Q: The target is an HPt domain-containing protein, with this sequence: MQHRPTPSEPLWAAACGEHLDPEVIASLVDLGGEDEPDLIVELIDLFFEDADVRILDLENAFKAHDWDQVVRVAHTLKGASGTIGAIRLSEACKAVEMEARDGGLTSESLDRAIESHLSAQFSLVCLRAQLTGLDGGHQQRTA

The starting nanobody, numbered sequentially along its chain, is: DVQLVESGGGLVQPGGSLRLSCAASESILGRFVLAWYRQGPGEQRELVAVIDNSGRTIYADSVKGRFTISRDNAKNMVYLLMSNLRPEDTAVYYCNRPYQRPWGQGTQVTVSS

Computed backbone of the complex, before any changes:
Amino acid sequence: MQHRPTPSEPLWAAACGEHLDPEVIASLVDLGGEDEPDLIVELIDLFFEDADVRILDLENAFKAHDWDQVVRVAHTLKGASGTIGAIRLSEACKAVEMEARDGGLTSESLDRAIESHLSAQFSLVCLRAQLTGLDGGHQQRTA
Amino acid sequence: DVQLVESGGGLVQPGGSLRLSCAASESILGRFVLAWYRQGPGEQRELVAVIDNSGRTIYADSVKGRFTISRDNAKNMVYLLMSNLRPEDTAVYYCNRPYQRPWGQGTQVTVSS
């Protein structure tokens, strides 16, 4: 469904698509205000770094049948993805966490989490580009 | 551990073409968004192109229409085909997951005018 921006709505809102919650993203933008527009970019970059590691940890734990580790990693990724607004990824991680606790985790549920992660990553890359512009990457230096 | 190795850089004249390659482990290509970045002399590292597992792509405005990112899952490779190269494209090019560390060695592209 096409969303029509209001006069005060930022142009980046359309980049959220179905994988990012635009209200969560707006809250994160508001934390930085107009004076620190890079705060949300920093949060996105931290999420990228953490999430990729957690997906690899999930896969390795699944292969090792280390269900306690699957529960712990899925729980962490569920929280991190919810905080950044990656709602479909958060829901997929919740399912992996619950199924690992119940002894019913399937490769299909893990694959759904991996696919949700890829979709969230792509949406966040598009969002980040809208917030900062592609050609320079940043208005501030990266650390 | 994730490993990505860039290659294919070199010297090229303006208007020329070059294909960069990124060798990745199987655990990465089917699961992650992959990207090419570049860092010119005295500049910050910047995103050039992105590809996901379904083939969706995004490009920096400065390279649209000239560069093409692609993937070959059978060979575990991601490529950046660069056409109509300009002196401004001179940089070390890196392949990585978006905004992740550590960075590889990169591959130098020099476009001499």

A: All structures and binding outcomes here are computed by a model rather than measured.

Q: What is the expected effect of mutating the binder's valine 33 to glutamine?

A: Binding is likely comparable to the starting design, which remains the incumbent. Val33, in CDR1, lies against the target's Gln121 and Phe122, and its backbone hydrogen-bonds to Gln121. Glutamine keeps only the side-by-side contact with Gln121. The binder's Tyr99 meanwhile reaches the target's Val125, which may offset the loss.

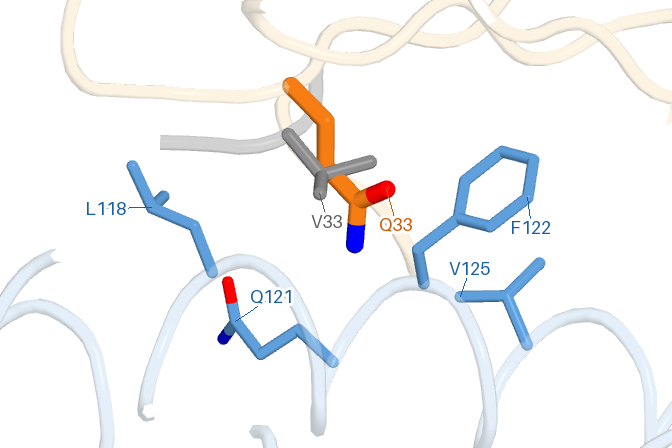
Valine 33 to glutamine is shown near the target's Gln121 and Phe122, with the old side chain gray, the new one orange and target residues blue. In every panel, a dashed line is a polar contact in that particular model; the text counts only contacts that most of the models share.

Q: With asparagine 53 to phenylalanine and arginine 56 to phenylalanine, would the binder hold on more firmly?

A: No, the prediction is a looser hold. In the incumbent, these CDR2 residues touch the target's Leu118 and Phe122, respectively. Aromatic rings might seem suited to such greasy partners, but the variant cannot be placed reliably on the target. Bulk could be the trouble, though neither mutation can be blamed individually.

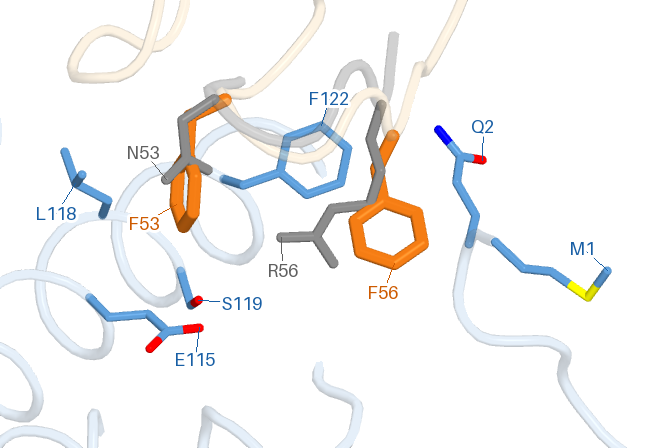
Asparagine 53 to phenylalanine and arginine 56 to phenylalanine are shown with the target's Glu115, Leu118 and Phe122.

Q: How does the valine 33 to alanine variant bind compared with the incumbent?

A: It is predicted to bind more weakly, with no dependable binding position. Alanine's lone methyl group may be too short to reach the target's Gln121 and Phe122, whereas valine touches both and glutamine still reaches the first.

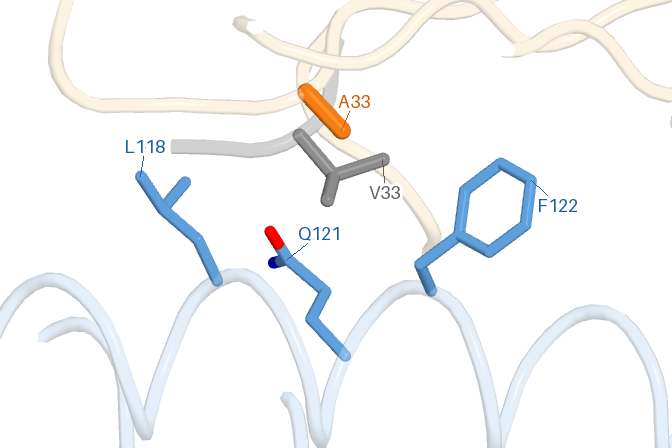
Valine 33 to alanine is shown with the target's Leu118, Gln121 and Phe122.

Q: What is expected from valine 50 to serine together with isoleucine 58 to glutamate?

A: Binding is likely impaired. In CDR2, Val50 meets the target's Phe122 and Val125, while Ile58 meets its Val125 and Cys126. The variant has no convincing docked arrangement. A plausible reading is that a hydroxyl and a charge, both costly to strip of water, together make a poor cover for this nonpolar patch.

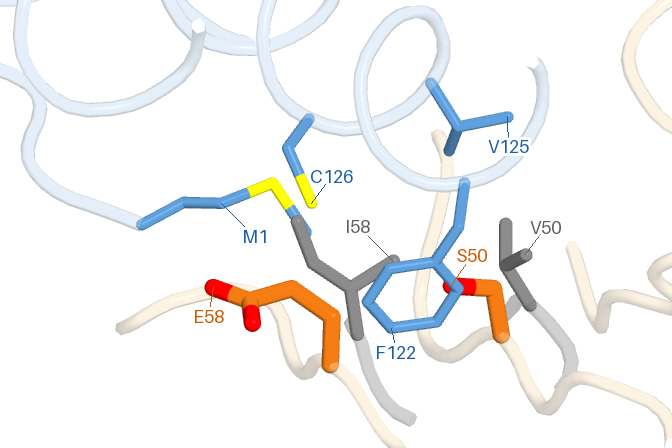
Valine 50 to serine and isoleucine 58 to glutamate are shown with the target's Phe122, Val125 and Cys126.

Q: Would arginine 56 to serine give a firmer grip?

A: No, the modelled grip is about the same, and the starting design stays. Serine touches the target's Phe122 just as arginine does, so that contact seems to need neither a long side chain nor a positive charge.

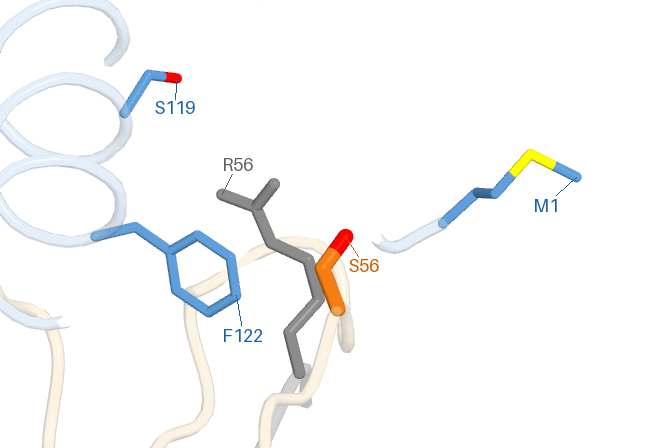
Arginine 56 to serine is shown with the target's Ser119 and Phe122.

Q: How does a variant with leucine 29 to tyrosine and arginine 101 to asparagine compare?

A: It is predicted to bind more tightly and becomes the incumbent, carrying both mutations forward. Position 29, in CDR1, has no consistent contact with the target as either residue. Position 101, in CDR3, goes from none to just grazing the target's Glu49. These contacts do not explain the gain.

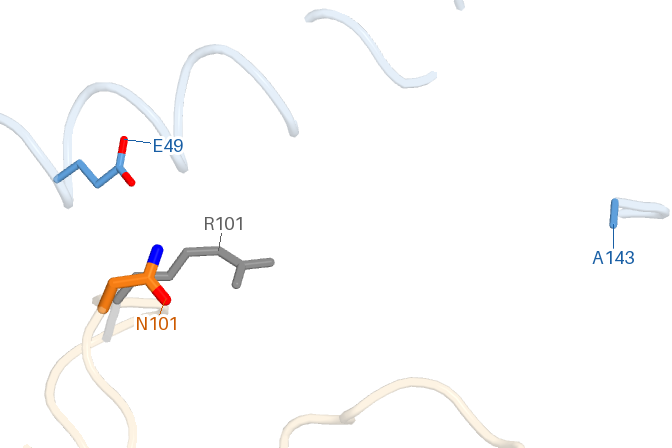
Arginine 101 to asparagine is shown with the target's Glu49 and Ala143.

Q: What is the outlook for the binder's aspartate 52 to threonine, with asparagine 101 back to arginine?

A: Binding is likely to be severely impaired. The binder's Asp52, in CDR2, rests against the target's Phe122, and Asn101 brushes the target's Glu49. After the mutations, the model finds no trustworthy placement. Since the starting design docks with Arg101, suspicion falls on the branched threonine, but it is not tried alone.

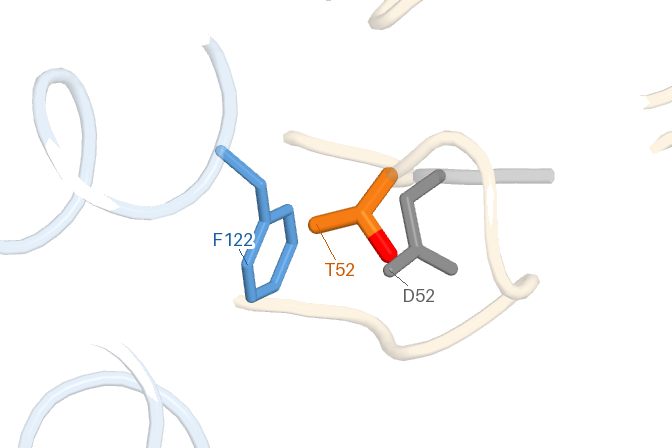
Aspartate 52 to threonine is shown by the target's Phe122, with the variant laid onto the earlier design's pose.

Q: Would glycine 30 to glutamine plus arginine 56 to glutamate strengthen the hold?

A: Yes, a firmer hold is predicted, and the pair joins the incumbent. In CDR1, Gly30 skims the target's Leu118, and glutamine skims its Ile114 as well. Glu56 keeps the contact with the target's Phe122. Elsewhere, the binder's Arg31 gains a backbone hydrogen bond to the target's His117, and the binder's Gln100 meets the target's Glu49. The loops may be seating better, though the credit cannot be divided between the mutations.

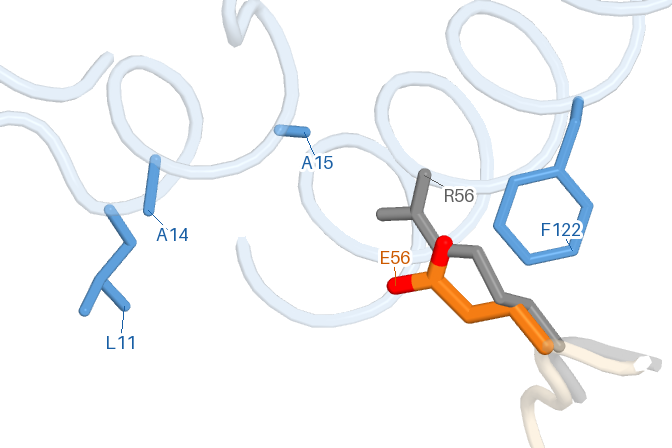
Arginine 56 to glutamate is shown with the target's Leu11, Ala14, Ala15 and Phe122.

Q: How does the asparagine 101 to aspartate variant bind?

A: It is expected to bind much like the incumbent, so Asn101 stays. Neither residue has a lasting contact with the target in this design, which probably leaves the added charge with little to act on.

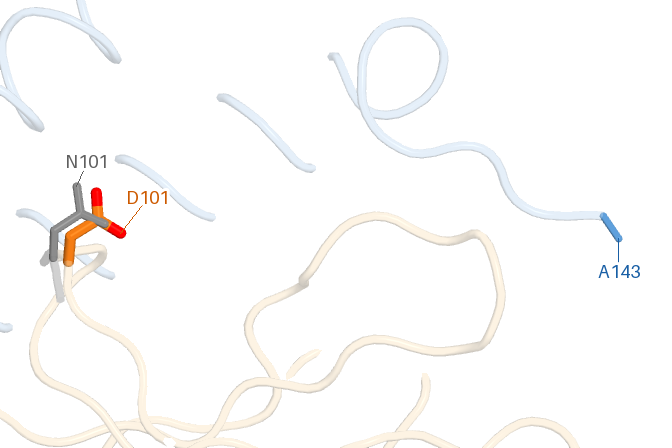
Asparagine 101 to aspartate is shown with the target's Ala143.

Q: What is the expected result of valine 33 to isoleucine?

A: Binding is likely impaired. In this incumbent, Val33 nestles among the target's Leu118, Gln121 and Phe122. Isoleucine keeps the last two and the backbone hydrogen bond to Gln121, but Leu118 is lost and the binder shifts. One extra carbon on a stiff, branched side chain may fit less easily than flexible glutamine does in the earlier design.

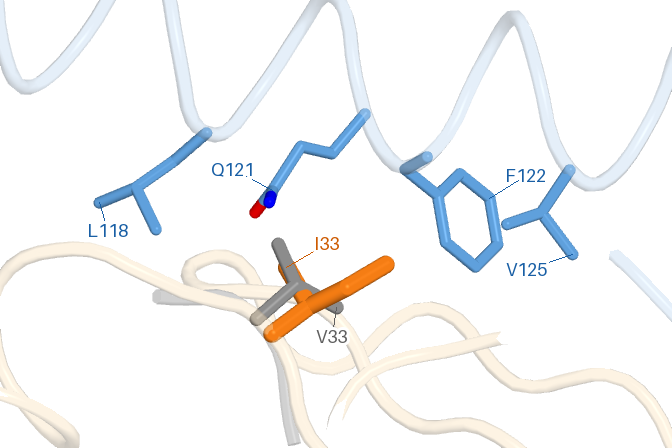
Valine 33 to isoleucine is shown with the target's Leu118, Gln121, Phe122 and Val125.

Q: Would arginine 31 to tyrosine and isoleucine 58 to glutamate make the binder hold more firmly?

A: No, far less firmly, by prediction. Arg31, in CDR1, forms a salt bridge with the target's Glu59, touches its Ile114 and hydrogen-bonds through the backbone to its His117. Tyrosine gives up all of this and only grazes the target's Leu118. Glu58 keeps the target's Cys126 but loses Phe122.

The damage spreads, as the binder's Phe32 leaves the target's His117, and the binder's Val33 and Pro98 lose a hydrogen bond and a contact, respectively, with the target's Gln121. Either mutation could contribute.

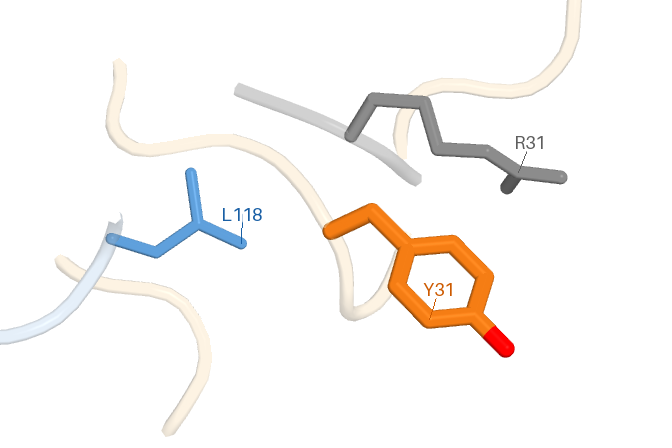
Arginine 31 to tyrosine is shown by the target's Leu118, with the old binder laid onto the new pose.

Q: How does the valine 33 to threonine variant compare?

A: It is predicted to bind much more weakly. Threonine has nearly valine's shape, with a hydroxyl replacing one methyl. It adds a hydrogen bond to the target's Gln121 but loses Leu118 and Phe122. The binder's Arg31 and Phe32 also let go of the target's His117, and its Pro98 leaves the target's Gln121. The extra bond apparently cannot repay the disturbed fit, although these contacts do not fully explain why glutamine, also polar, is tolerated earlier.

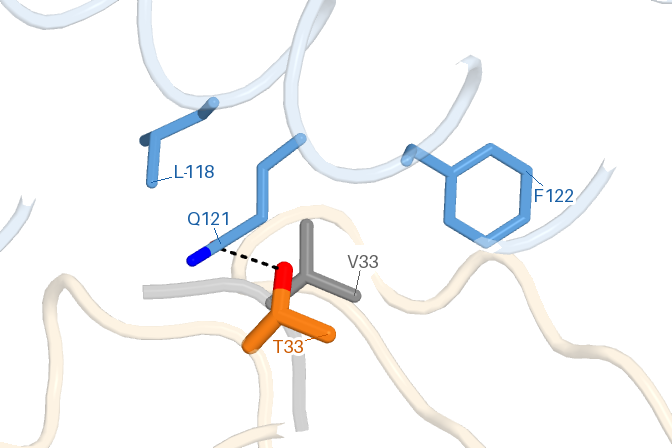
Valine 33 to threonine is shown with the target's Leu118, Gln121 and Phe122.

Q: What is expected from arginine 31 to leucine with valine 50 to isoleucine?

A: Binding is likely to be greatly impaired. Leucine cannot form the salt bridge to the target's Glu59 and keeps no regular contact at all. Ile50 touches the target's Leu118 and Phe122, where valine touches Phe122 and Val125. The whole binder sits differently, so that swap may reflect the move as much as the larger side chain.

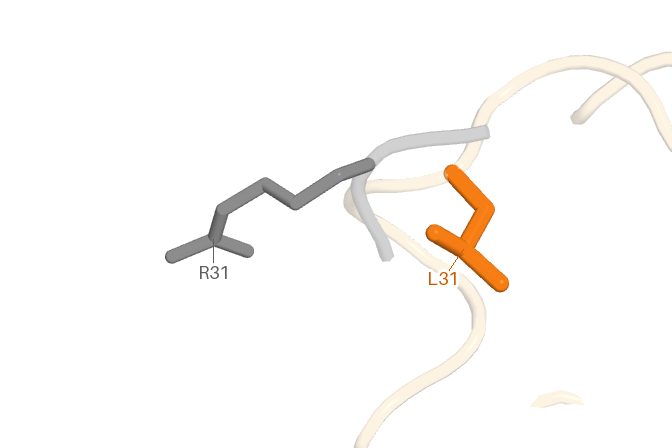
Arginine 31 to leucine is shown with the old binder laid onto the new pose and no target residue close enough to draw.

Q: Would glutamine 100 to lysine tighten the grip?

A: Yes, the computed grip is firmer, and this variant is the new incumbent. Gln100, in CDR3, lies against the target's Phe48 and Glu49. Lysine gives up Phe48 but forms salt bridges with the target's Glu49 and Asp52. A flexible, positively charged side chain appears well matched to these two acids, about one helical turn apart.

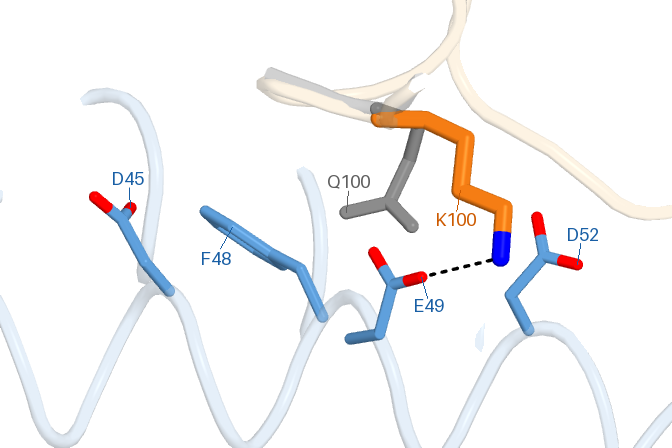
Glutamine 100 to lysine is shown with the target's Asp45, Phe48, Glu49 and Asp52.

Q: How does the phenylalanine 32 to tyrosine variant bind?

A: More weakly than the incumbent, the model predicts. Phe32, in CDR1, fits among the target's Asp52, Ile55, Leu56 and His117. Tyrosine hydrogen-bonds to that aspartate but loses the other three.

The binder's Arg31 moves its backbone hydrogen bond from the target's His117 to Gln121. The binder's Lys100 gains a hydrogen bond to the target's Glu49 backbone, while its Arg97 stops lying against the target's Asp52. The hydroxyl seems to draw the ring out of a largely nonpolar niche, at a cost the new bonds do not cover.

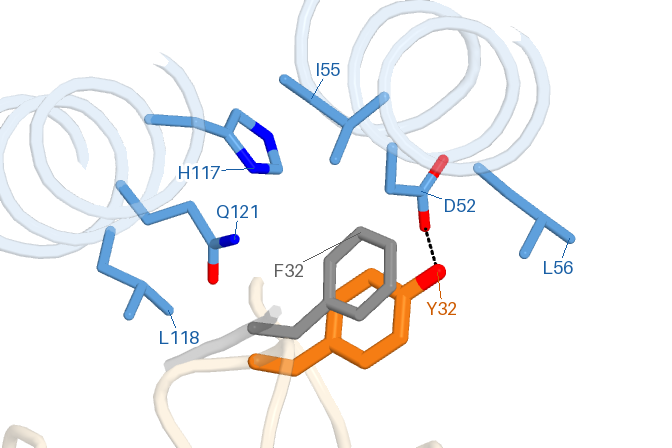
Phenylalanine 32 to tyrosine is shown with the target's Asp52, Ile55, Leu56 and His117.

Q: What is the expected effect of arginine 31 to leucine alone?

A: Binding is likely to be severely impaired, and no credible bound arrangement emerges. Here Arg31 lies along the target's Leu56 and Ile114, pairs with Glu59 and keeps its backbone bond to His117. Leucine offers nonpolar surface without arginine's reach or charge. This mutation suffices for a large predicted loss, suggesting that removing Arg31 also hurts both earlier double variants.

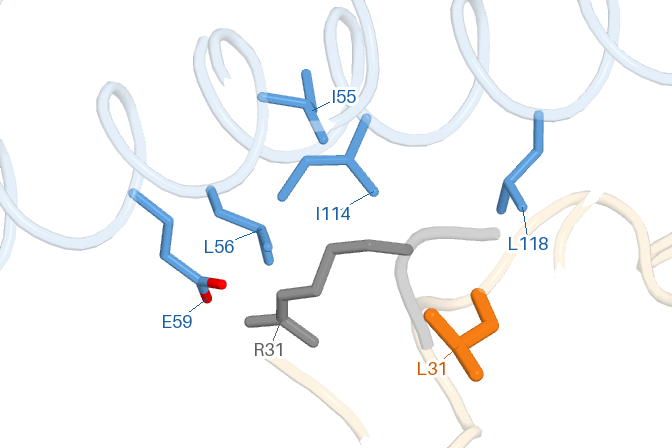
Arginine 31 to leucine is shown near the target's Leu56, Glu59 and Ile114, with the variant laid onto the earlier design's pose.

Q: Would isoleucine 58 to proline give a firmer hold?

A: No, a weaker one is predicted. Ile58 spans the target's Phe122 and Cys126, while proline reaches only Phe122. The binder's Tyr99 picks up the target's Val125, but its Asn53 loses the target's Leu118, and its Lys100 no longer lies against the target's Asp52. Proline's short ring and constrained backbone may unsettle CDR2.

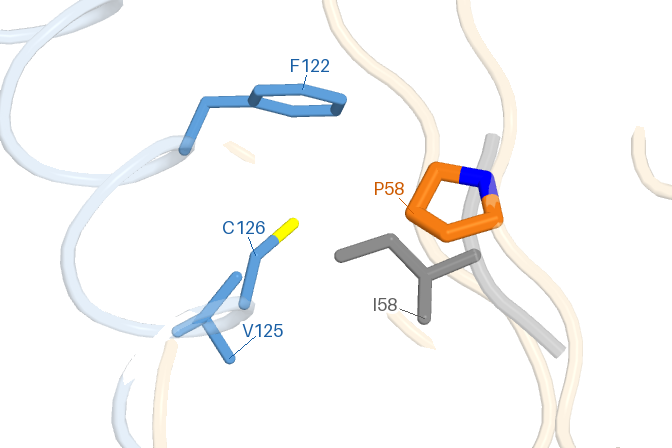
Isoleucine 58 to proline is shown with the target's Phe122, Val125 and Cys126.

Q: Which design comes out best overall?

A: The one carrying leucine 29 to tyrosine, glycine 30 to glutamine, arginine 56 to glutamate, glutamine 100 to lysine and arginine 101 to asparagine. It is predicted to bind far better than the starting design, with a confidently modelled interface.

Its sequence is: DVQLVESGGGLVQPGGSLRLSCAASESIYQRFVLAWYRQGPGEQRELVAVIDNSGETIYADSVKGRFTISRDNAKNMVYLLMSNLRPEDTAVYYCNRPYKNPWGQGTQVTVSS

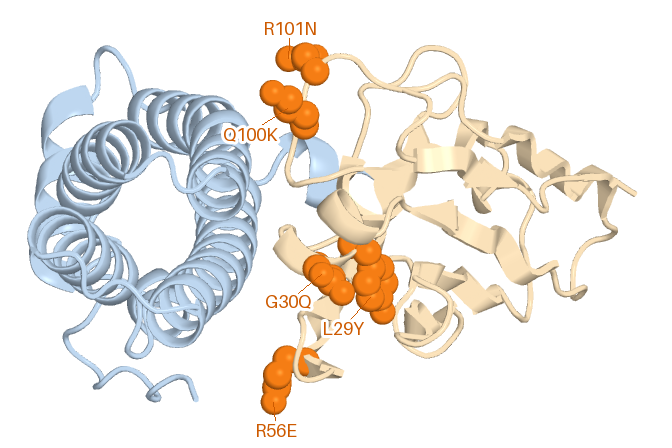
The final complex is shown with the target pale blue, the binder pale orange and the side chains that differ from the start as orange spheres.

Q: What does this target want from a binder?

A: The predictions favor nonpolar contact across its helical face, with positive charges meeting its acids. On the binder, that means arginine at 31 for the target's Glu59, and lysine at 100 for its Glu49 and Asp52. The binder's Arg97 also pairs with that aspartate, while its Pro98 and Tyr99 cover the target's Phe48, though those three are never varied.

Binder position 32 favors phenylalanine against the target's Ile55, Leu56 and His117. Position 33 favors valine among the target's Leu118, Gln121 and Phe122, with only glutamine comparable among the replacements tried. The binder's Val50 and Ile58 suit the patch around the target's Phe122, Val125 and Cys126, and its Asp52 is worth keeping, though the evidence for 50 and 52 comes only from paired mutations. Binder positions 56 and 101 accept several polar side chains.

The predictions argue against removing the binder's Arg31, placing alanine, isoleucine or threonine at 33, putting proline or probably glutamate at 58, and adding phenylalanines at both 53 and 56. They also warn, at 32 and 33, against buying a hydrogen bond at the price of a close nonpolar fit.